# Substitutions in a nanobody modelled against CbiT

Target, the CbiT subunit of precorrin-6Y C5,15-methyltransferase (decarboxylating) from Tindallia: MTKQEIRWIALAMLQIQPGMTALDLGCGSGSLTVEMARMTSPEKVYAMEHKKEALEVTRRNLERFRLTGVNLMEVRAEDRLQQLPALDRVFIGGSGGALEDILCQLTPKLKPDSRIVMTAVTLETIAQAKVLLQQEPFANLTILQTGITRYVRRVGYNMAQAENPVMIFGAETNFL

Starting nanobody, 112 residues: EVQLVESGGGLVQAGGSLRLSCVASGITVETAQLAWYRQPPGNERDWVATIVRRFTFYADSVKGRFTVSRDNAKNTLYLQMNSLEPEDTATYYCWDLTNEIWGQGTLVTVSS

Here is the predicted structure of the unmutated complex.
């Protein structure tokens, strides 16, 4: 589940332009999928989610915003990556312990000058992402740590609610 | 006009070898991002291998048995297939990632 502030940062890092093909891996409720479809076009967006209930939420959100034509796939990330077209922009919201497999399968699908943005919360995933995204053909690795504290209304007062820190990795491809 | 023409398919016994060719025109194989896919009978098209510049990538099912390569002088992409198994039976396609162009395919049948 991608928080609003993390979505804003991820979209800014992705820099999706009209005509680009975009992938939302682990799309959850589809908030990022909706934004991707607005930045390019629905038929250029692929969204993968293995949880049927979450994908149904995504479908309903796309219908509410009249973004028909998005390619919704009820699959685990590692199962159908071979069937994707060439990709310009990829968001990885969660790897489920399969990050190396995901990146290995994605890399042959990445266009020159494509970008990957991913989030990570566990030390194990953070360490793995750093190692994998530092290797060719990835380049220009950017690493951010974010912490969000919301003040939520309780009966008679506003109370701080700290959210888990999230690491954001951004990388480009360079096949030269 | 980008065109890809595959050849080299045929009938082979299990354990045997074949080399497929994909002759390209309208692109330069040396710098293009090219891939091999295969479509088993009655199934979806599966990714096999990709080559771009000095990088090669392989599906797990073919690692160690298949090798993608190219001959820049002939502007041709190759797929060397060794230790063939009946599961490798499929129509094999060459694909240009950038232009999203497919070849016509070449049939490989591996008999037991």
């Amino acid at each position: 589940m991608t928080k609003q502030e993390i979505r804003w940062i991820a979209l800014a890092m992705l820099q999706i332009q009209p005509g680009m093909t975009a992938l939302d891996l682990g799309c959850g409720s589809g908030s990022l999928t909706v934004e991707m479809a607005r930045m390019t076009s629905p038929e250029k967006v692929y969204a993968m989610e293995h949880k049927k209930e979450a994908l149904e939420v995504t479908r309903r959100n796309l219908e509410r915003f009249r973004l028909t034509g998005v390619n919704l796939m009820e699959v685990r990330a590692e199962d159908r990556l071979q069937q994707l077209p060439a990709l310009d922009r990829v968001f990885i919201g969660g790897s489920g312990g399969a990050l190396e497999d995901i990146l290995c399968q994605l890399t042959p699908k990445l266009k020159p000058d494509s970008r990957i943005v991913m989030t990570a919360v566990t030390l194990e995933t953070i360490a793995q992402a750093k190692v994998l995204l530092q290797q060719e053909p990835f380049a220009n690795l950017t690493i951010l740590q974010t912490g969000i504290t919301r003040y939520v209304r309780r009966v008679g007062y506003n109370m701080a609610q700290a959210e888990n820190p999230v690491m954001i990795f951004g990388a480009e491809t360079n096949f030269l | 006009e980008v065109q890809l023409v595959e050849s080299g398919g045929g009938l082979v016994q299990a354990g045997g070898s074949l080399r497929l060719s994909c002759v390209a025109s309208g692109i330069t194989v040396e710098t293009a991002q090219l891939a091999w896919y295969r479509q088993p009978p009655g199934n979806e098209r599966d990714w096999v291998a990709t080559i771009v510049r000095r990088f090669t990538f392989y599906a797990d099912s073919v690692k160690g048995r298949f090798t993608v390569s190219r001959d820049n002088a002939k502007n041709t992409l190759y797929l060397q297939m060794n230790s063939l198994e009946p599961e490798d039976t499929a129509t094999y396609y060459c694909w240009d990632l950038t232009n999203e162009i497919w070849g016509q395919g070449t049939l490989v049948t591996v008999s037991s």

The target site combined helical residues, including Arg80, Gln82, Gln83 and Thr107 to Lys109, with loops bearing Pro85, Ala86, Leu110 to Pro112, Glu136, Pro137 and Asn174 to Leu176. The nanobody met it with all three binding loops (CDR1 to CDR3) and with framework residues Tyr37, Glu44 and Trp47. Numbering is sequential along each chain.

Every structure and outcome here came from prediction, and nothing was measured. Each trial was compared with the parent, the best design up to that point, which was replaced only when a variant ranked better.

## Trial 1: p.Phe55Pro

The binder's Phe55, in CDR2, lay against the target's Glu136, Pro137 and Phe175. With proline there, the design ranked far worse and could not be placed reliably. Proline removes the aromatic surface and constrains the backbone, and either may have mattered.

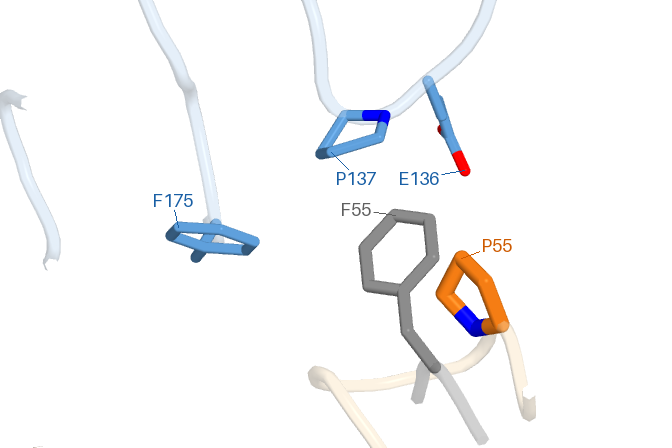
Close-up of p.Phe55Pro, with the old side chain gray, the new one orange, and target Glu136, Pro137 and Phe175 blue. Only one of the repeated predictions is pictured each time, with dashes for its possible hydrogen bonds; the description keeps to bonds found in a majority of the models.

## Trial 2: p.Gln33Phe

Gln33, in the binder's CDR1, hydrogen-bonded to the target backbone at Pro108 and Leu110. Phenylalanine left the ranking about level, so the parent stayed. The ring rested on target Pro112 and Phe175, perhaps trading polar bonds for nonpolar contact of similar value.

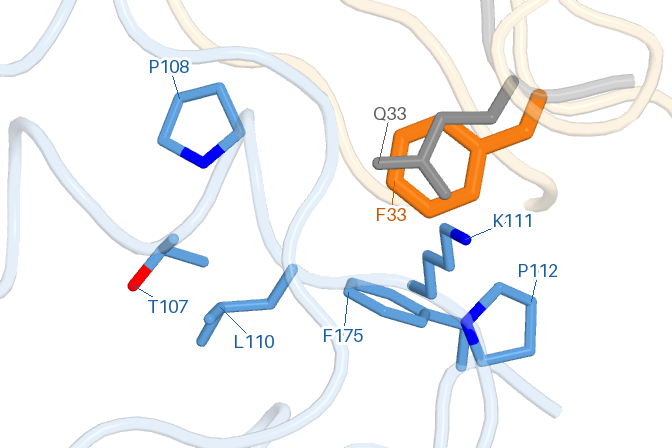
The p.Gln33Phe substitution beside target Pro108, Leu110, Pro112 and Phe175.

## Trial 3: p.Arg54Leu

The binder's Arg54, in CDR2, formed a salt bridge with target Glu136. Predicted affinity fell steeply with leucine, and no dependable binding arrangement emerged. An uncharged side chain cannot pair with the carboxylate, a likely cause.

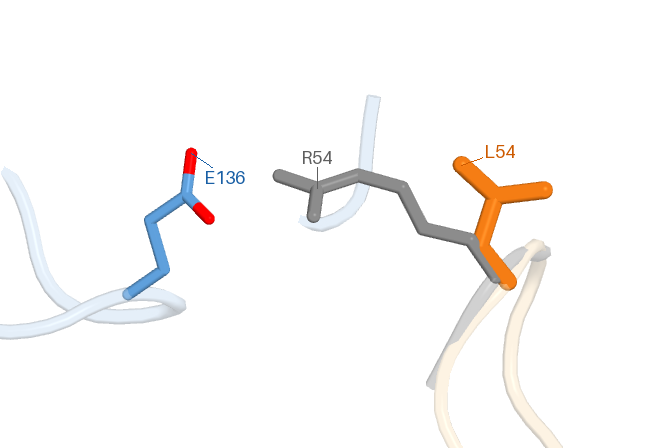
The p.Arg54Leu variant laid onto the parent's pose, with target Glu136.

## Trial 4: p.Arg54Gly

Glycine next replaced the same partner of target Glu136. This variant also ranked far worse, its placement uncertain. Since both a bulky nonpolar residue and the smallest one fared badly, losing arginine seemed more important than any crowding by leucine.

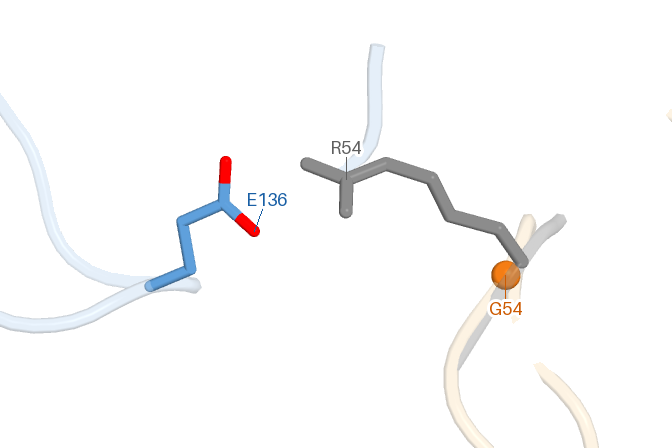
The p.Arg54Gly substitution near target Glu136.

## Trial 5: p.Asn99Arg

Asn99, in the binder's CDR3, had no lasting contact with the target. The arginine variant ranked better and became the parent. Arg99 made no consistent contact either, although binder Arg53 now reached target Leu176. Any benefit was probably indirect.

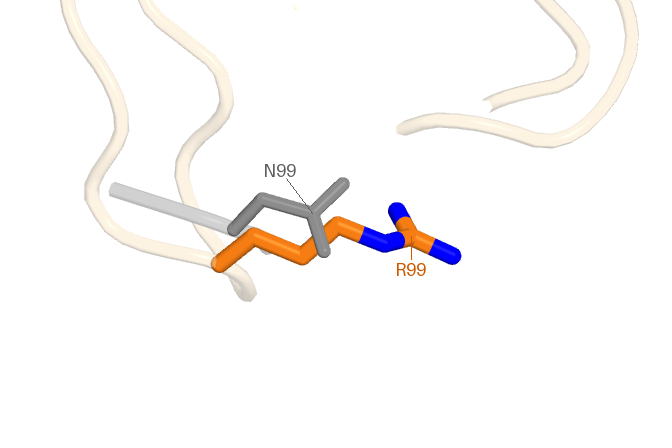
The p.Asn99Arg substitution, with no target residue near enough to draw.

## Trial 6: p.Leu97Phe

The binder's Leu97, in CDR3, sat against target Ala86 and Lys109. Phenylalanine lowered predicted affinity and was not kept. It touched the same residues, so the larger, stiffer side chain may have fitted less comfortably while gaining no new partner.

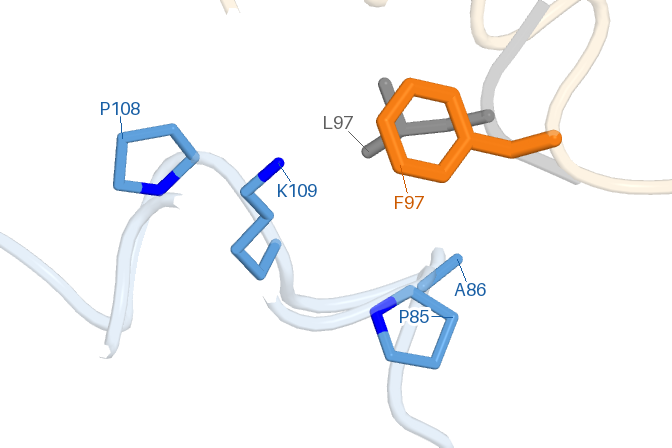
The p.Leu97Phe substitution among target Pro85, Ala86, Pro108 and Lys109.

## Trial 7: p.Phe55Tyr + p.Thr98Asp

In the parent, Phe55 contacted target Glu136, Pro137 and Phe175, while Thr98 in CDR3 touched target Lys111. The double variant ranked far worse. Asp98 formed a salt bridge with Lys111, but Tyr55 kept only Pro137 and Phe175, and binder Leu97 lost target Ala86. The new ion pair did not ensure a gain, though neither substitution could be blamed alone.

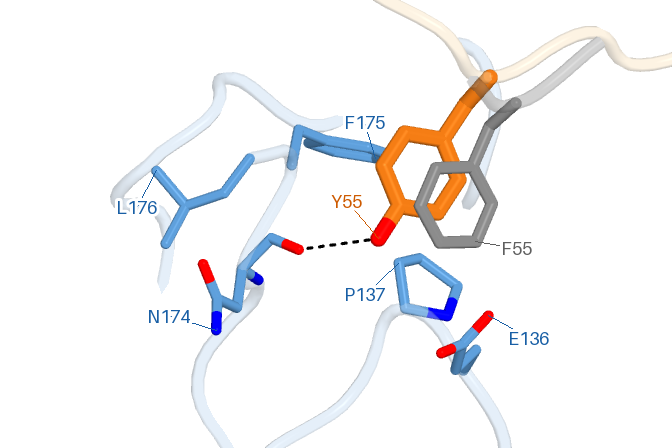
The p.Phe55Tyr substitution with target Glu136, Pro137 and Phe175.

## Trial 8: p.Gln33Phe + p.Thr98Ala

These substitutions replaced the binder residues that bonded to the target's Pro108 and Leu110 backbone and touched its Lys111. Predicted affinity fell. Phe33 spread across target Leu110, Lys111, Pro112 and Phe175, but Ala98 had no regular partner and binder Leu97 lost target Lys109. Because Phe33 alone had been neutral in an earlier parent, suspicion leaned toward the shortened residue 98.

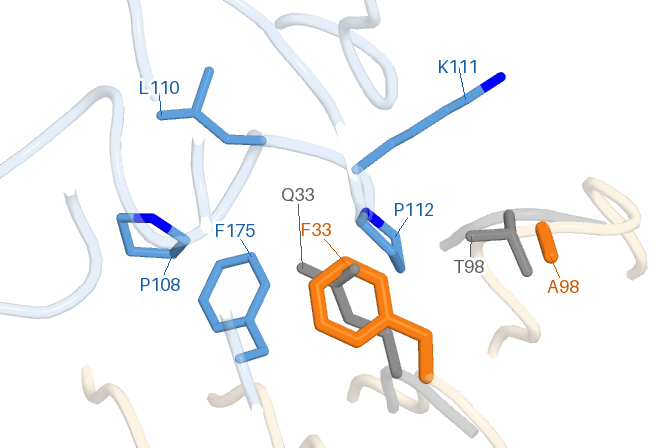
The p.Gln33Phe and p.Thr98Ala substitutions near target Leu110, Lys111, Pro112 and Phe175.

## Trial 9: p.Phe55Leu

Leucine replaced the binder ring that met target Glu136, Pro137 and Phe175. The result ranked far worse, and the predicted complex was unreliable. Together with the proline result, this suggested that nonpolar character was insufficient and that the broad, flat ring mattered.

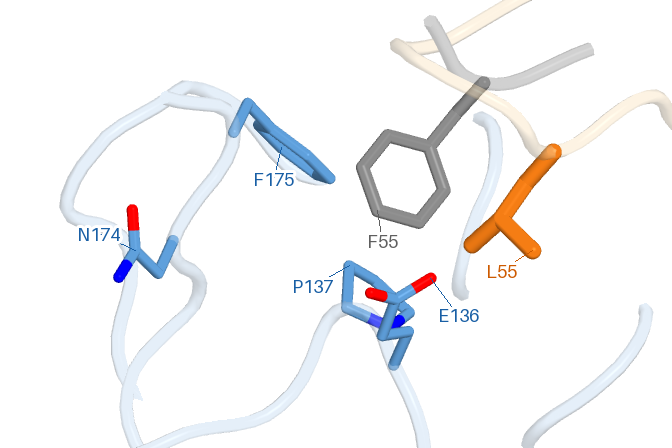
The p.Phe55Leu substitution beside target Glu136, Pro137, Asn174 and Phe175.

## Trial 10: p.Gln33Arg

The binder's Gln33, still bonded to the target backbone at Pro108 and Leu110, became arginine. Predicted affinity dropped sharply, with no well-defined placement. Phenylalanine had been tolerated, so lost hydrogen bonds were an incomplete explanation; a long cation may have been unwelcome near target Lys109 and Lys111.

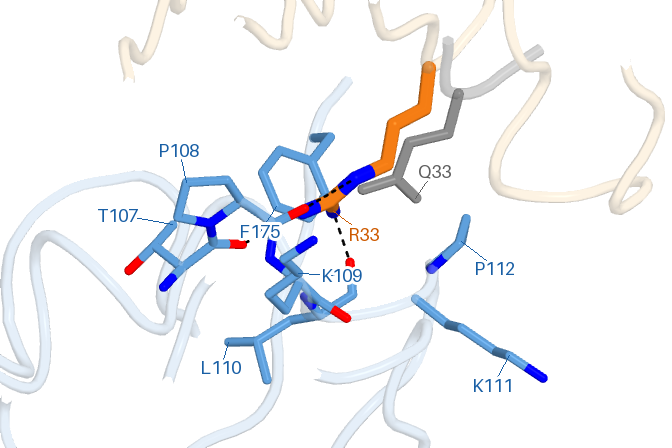
The p.Gln33Arg substitution near target Thr107 to Pro112 and Phe175.

## Trial 11: p.Thr56Ile

Thr56, in the binder's CDR2, did not consistently touch the target. Isoleucine ranked about the same and was not carried forward. It too stayed clear of the target, which probably explained the tolerance, although binder Arg53 lost target Leu176.

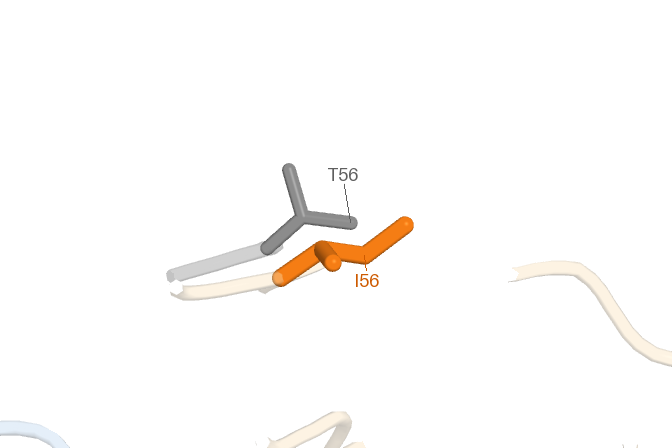
The p.Thr56Ile substitution, with no target residue close enough to show.

## Trial 12: p.Glu100Trp

The binder's Glu100, in CDR3, only grazed target Pro85. Tryptophan ranked far worse and left the binding geometry unresolved. So faint a contact did not explain the loss; the added bulk or missing charge may have disturbed the loop.

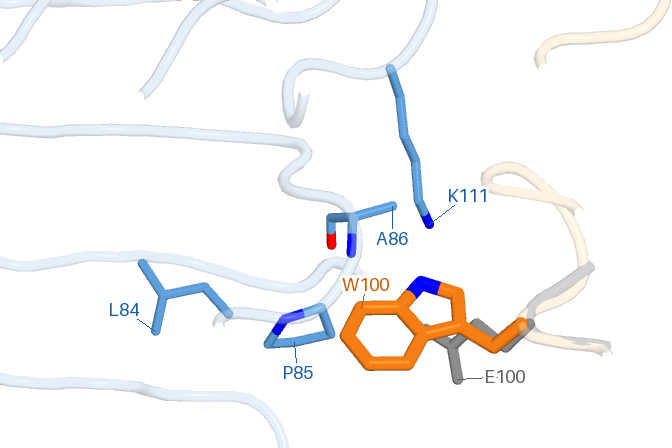
The p.Glu100Trp variant laid onto the parent's pose, with target Leu84, Pro85, Ala86 and Lys111.

## Trial 13: p.Thr98Ile

The binder's Thr98 rested against target Lys111. With isoleucine, predicted affinity rose, and the variant became the parent. Ile98 touched both Lys111 and Pro112, although binder Gln33 lost its bond to target Pro108. Isoleucine retains threonine's branching and adds nonpolar surface, which plausibly suited the proline ring and lysine's hydrocarbon stem.

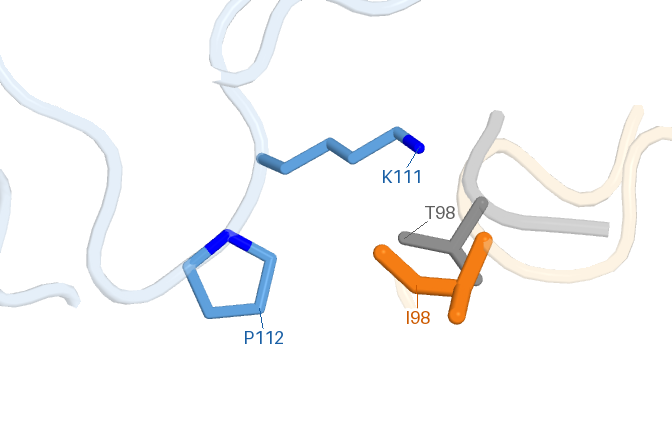
The p.Thr98Ile substitution against target Lys111 and Pro112.

## Trial 14: p.Arg54Tyr + p.Ile98Leu

Binder Arg54 now paired with target Glu136 and hydrogen-bonded to the backbone of target Leu176, while Ile98 contacted target Lys111 and Pro112. Replacing both gave a far worse ranking and no trustworthy pose. Earlier trials made the loss of arginine a likely cause, but leucine's own effect remained unknown.

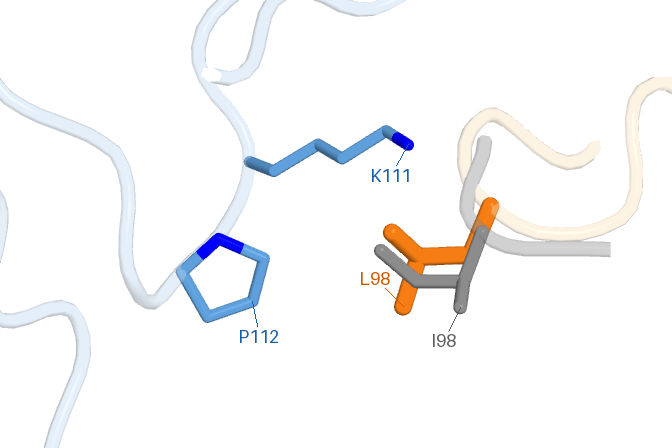
The p.Ile98Leu substitution beside target Lys111 and Pro112.

## Trial 15: p.Phe57Leu

Phe57, in the binder's CDR2, covered target Thr107, Pro108 and Phe175. Leucine brought a large fall in predicted affinity, and the nanobody could not be positioned with confidence. As at position 55, an aromatic face probably fitted the target's proline and phenylalanine better than a smaller, branched chain.

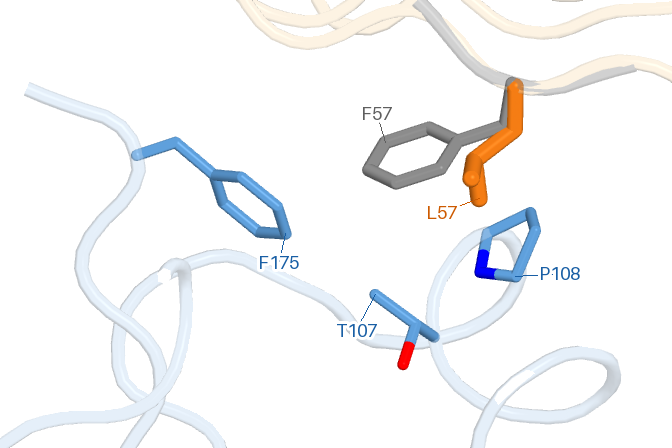
The p.Phe57Leu variant laid onto the parent's pose, with target Thr107, Pro108 and Phe175.

## Trial 16: p.Trp95Tyr

Trp95, in the binder's CDR3, lacked any persistent target contact. Tyrosine ranked better and was carried forward. It made no lasting contact itself, but binder Glu44 regained a hydrogen bond to target Gln83, and Leu97 lost target Ala86. The smaller ring may have let the nanobody settle differently, although the contacts offered no clear explanation.

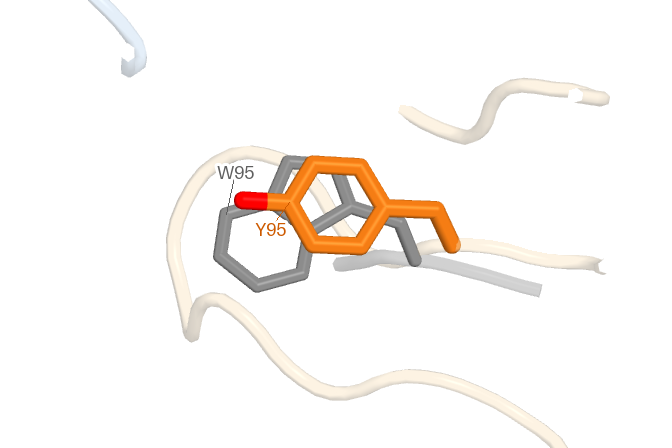
The p.Trp95Tyr substitution, with no target residue within drawing range.

## Trial 17: p.Val52Lys + p.Arg53Tyr

In the binder's CDR2, Val52 touched target Phe175, and Arg53 touched Phe175 and Leu176. The pair of substitutions ranked worse. Tyr53 retained those partners, while Lys52 lay against Pro108 and Phe175 and hydrogen-bonded to the backbone of Thr107, Pro108 and Leu110. Binder Gln33 gained contact with target Pro112 but lost its bond to Leu110, and Glu44 lost Gln83. Lysine may have competed with Gln33 for the same backbone, though the substitutions were not tested separately.

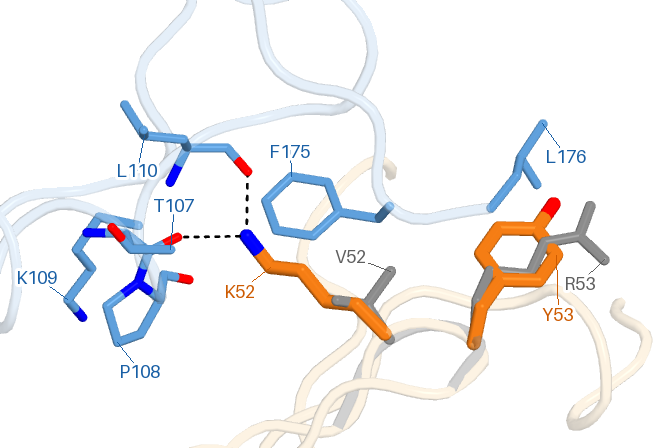
The p.Val52Lys and p.Arg53Tyr substitutions with target Thr107, Pro108, Leu110, Phe175 and Leu176.

## Trial 18: p.Phe57Tyr + p.Leu97Glu

Binder Phe57 contacted target Thr107, Pro108 and Phe175, whereas Leu97 by now only brushed target Ala86, Pro108 and Lys109. Predicted affinity rose, and both substitutions were kept. Tyr57 preserved the ring's contacts, and Glu97 formed a salt bridge with Lys109. Exchanging a marginal contact for an ion pair was a plausible benefit, but the credit could not be divided.

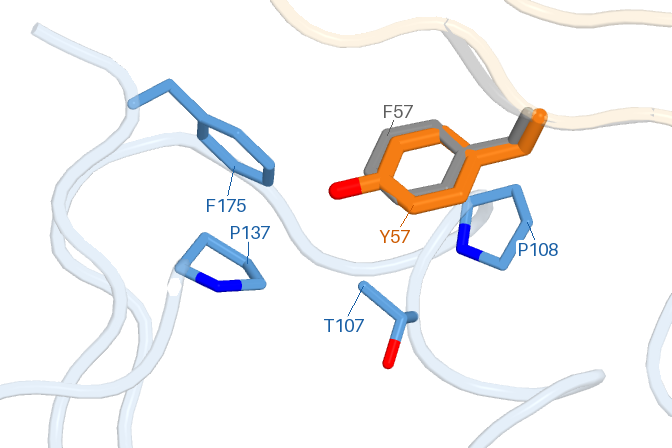
The p.Phe57Tyr substitution with target Thr107, Pro108, Pro137 and Phe175.

## The final design

The best design carried p.Phe57Tyr + p.Trp95Tyr + p.Leu97Glu + p.Thr98Ile + p.Asn99Arg. It ranked far better than the start, and its interface was predicted with confidence.

Final sequence: EVQLVESGGGLVQAGGSLRLSCVASGITVETAQLAWYRQPPGNERDWVATIVRRFTYYADSVKGRFTVSRDNAKNTLYLQMNSLEPEDTATYYCYDEIREIWGQGTLVTVSS

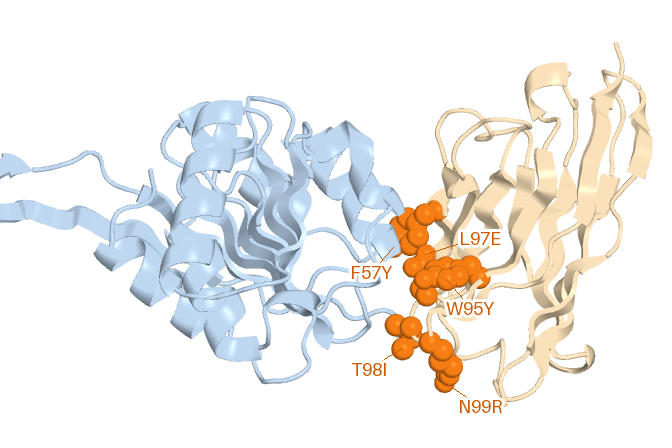
The final complex, with the target pale blue, the binder pale orange and side chains differing from the start as orange spheres.

## What the target wants from a binder

The predictions favored aromatic rings around the target's Phe175, Pro137 and Pro108: phenylalanine at binder position 55, and phenylalanine or tyrosine at 57. Binder Trp47, Thr50, Val52 and Arg53 completed this contact surface. Charge pairing accompanied it, with binder Arg54 facing target Glu136, Glu44 facing Arg80, and Glu97 facing Lys109, which also bonded to binder Tyr37.

At binder position 33, glutamine served the target backbone at Pro108 and Leu110, although phenylalanine alone was tolerated. At 98, nonpolar isoleucine was favored against target Lys111. Tyr95 and Arg99 improved the ranking without steady contacts of their own.

The predictions argued against replacing Arg54, removing the ring at 55 or 57, or introducing arginine at 33, phenylalanine at 97 or tryptophan at 100. New salt bridges and hydrogen bonds did not guarantee a better ranking when existing contacts were lost alongside them.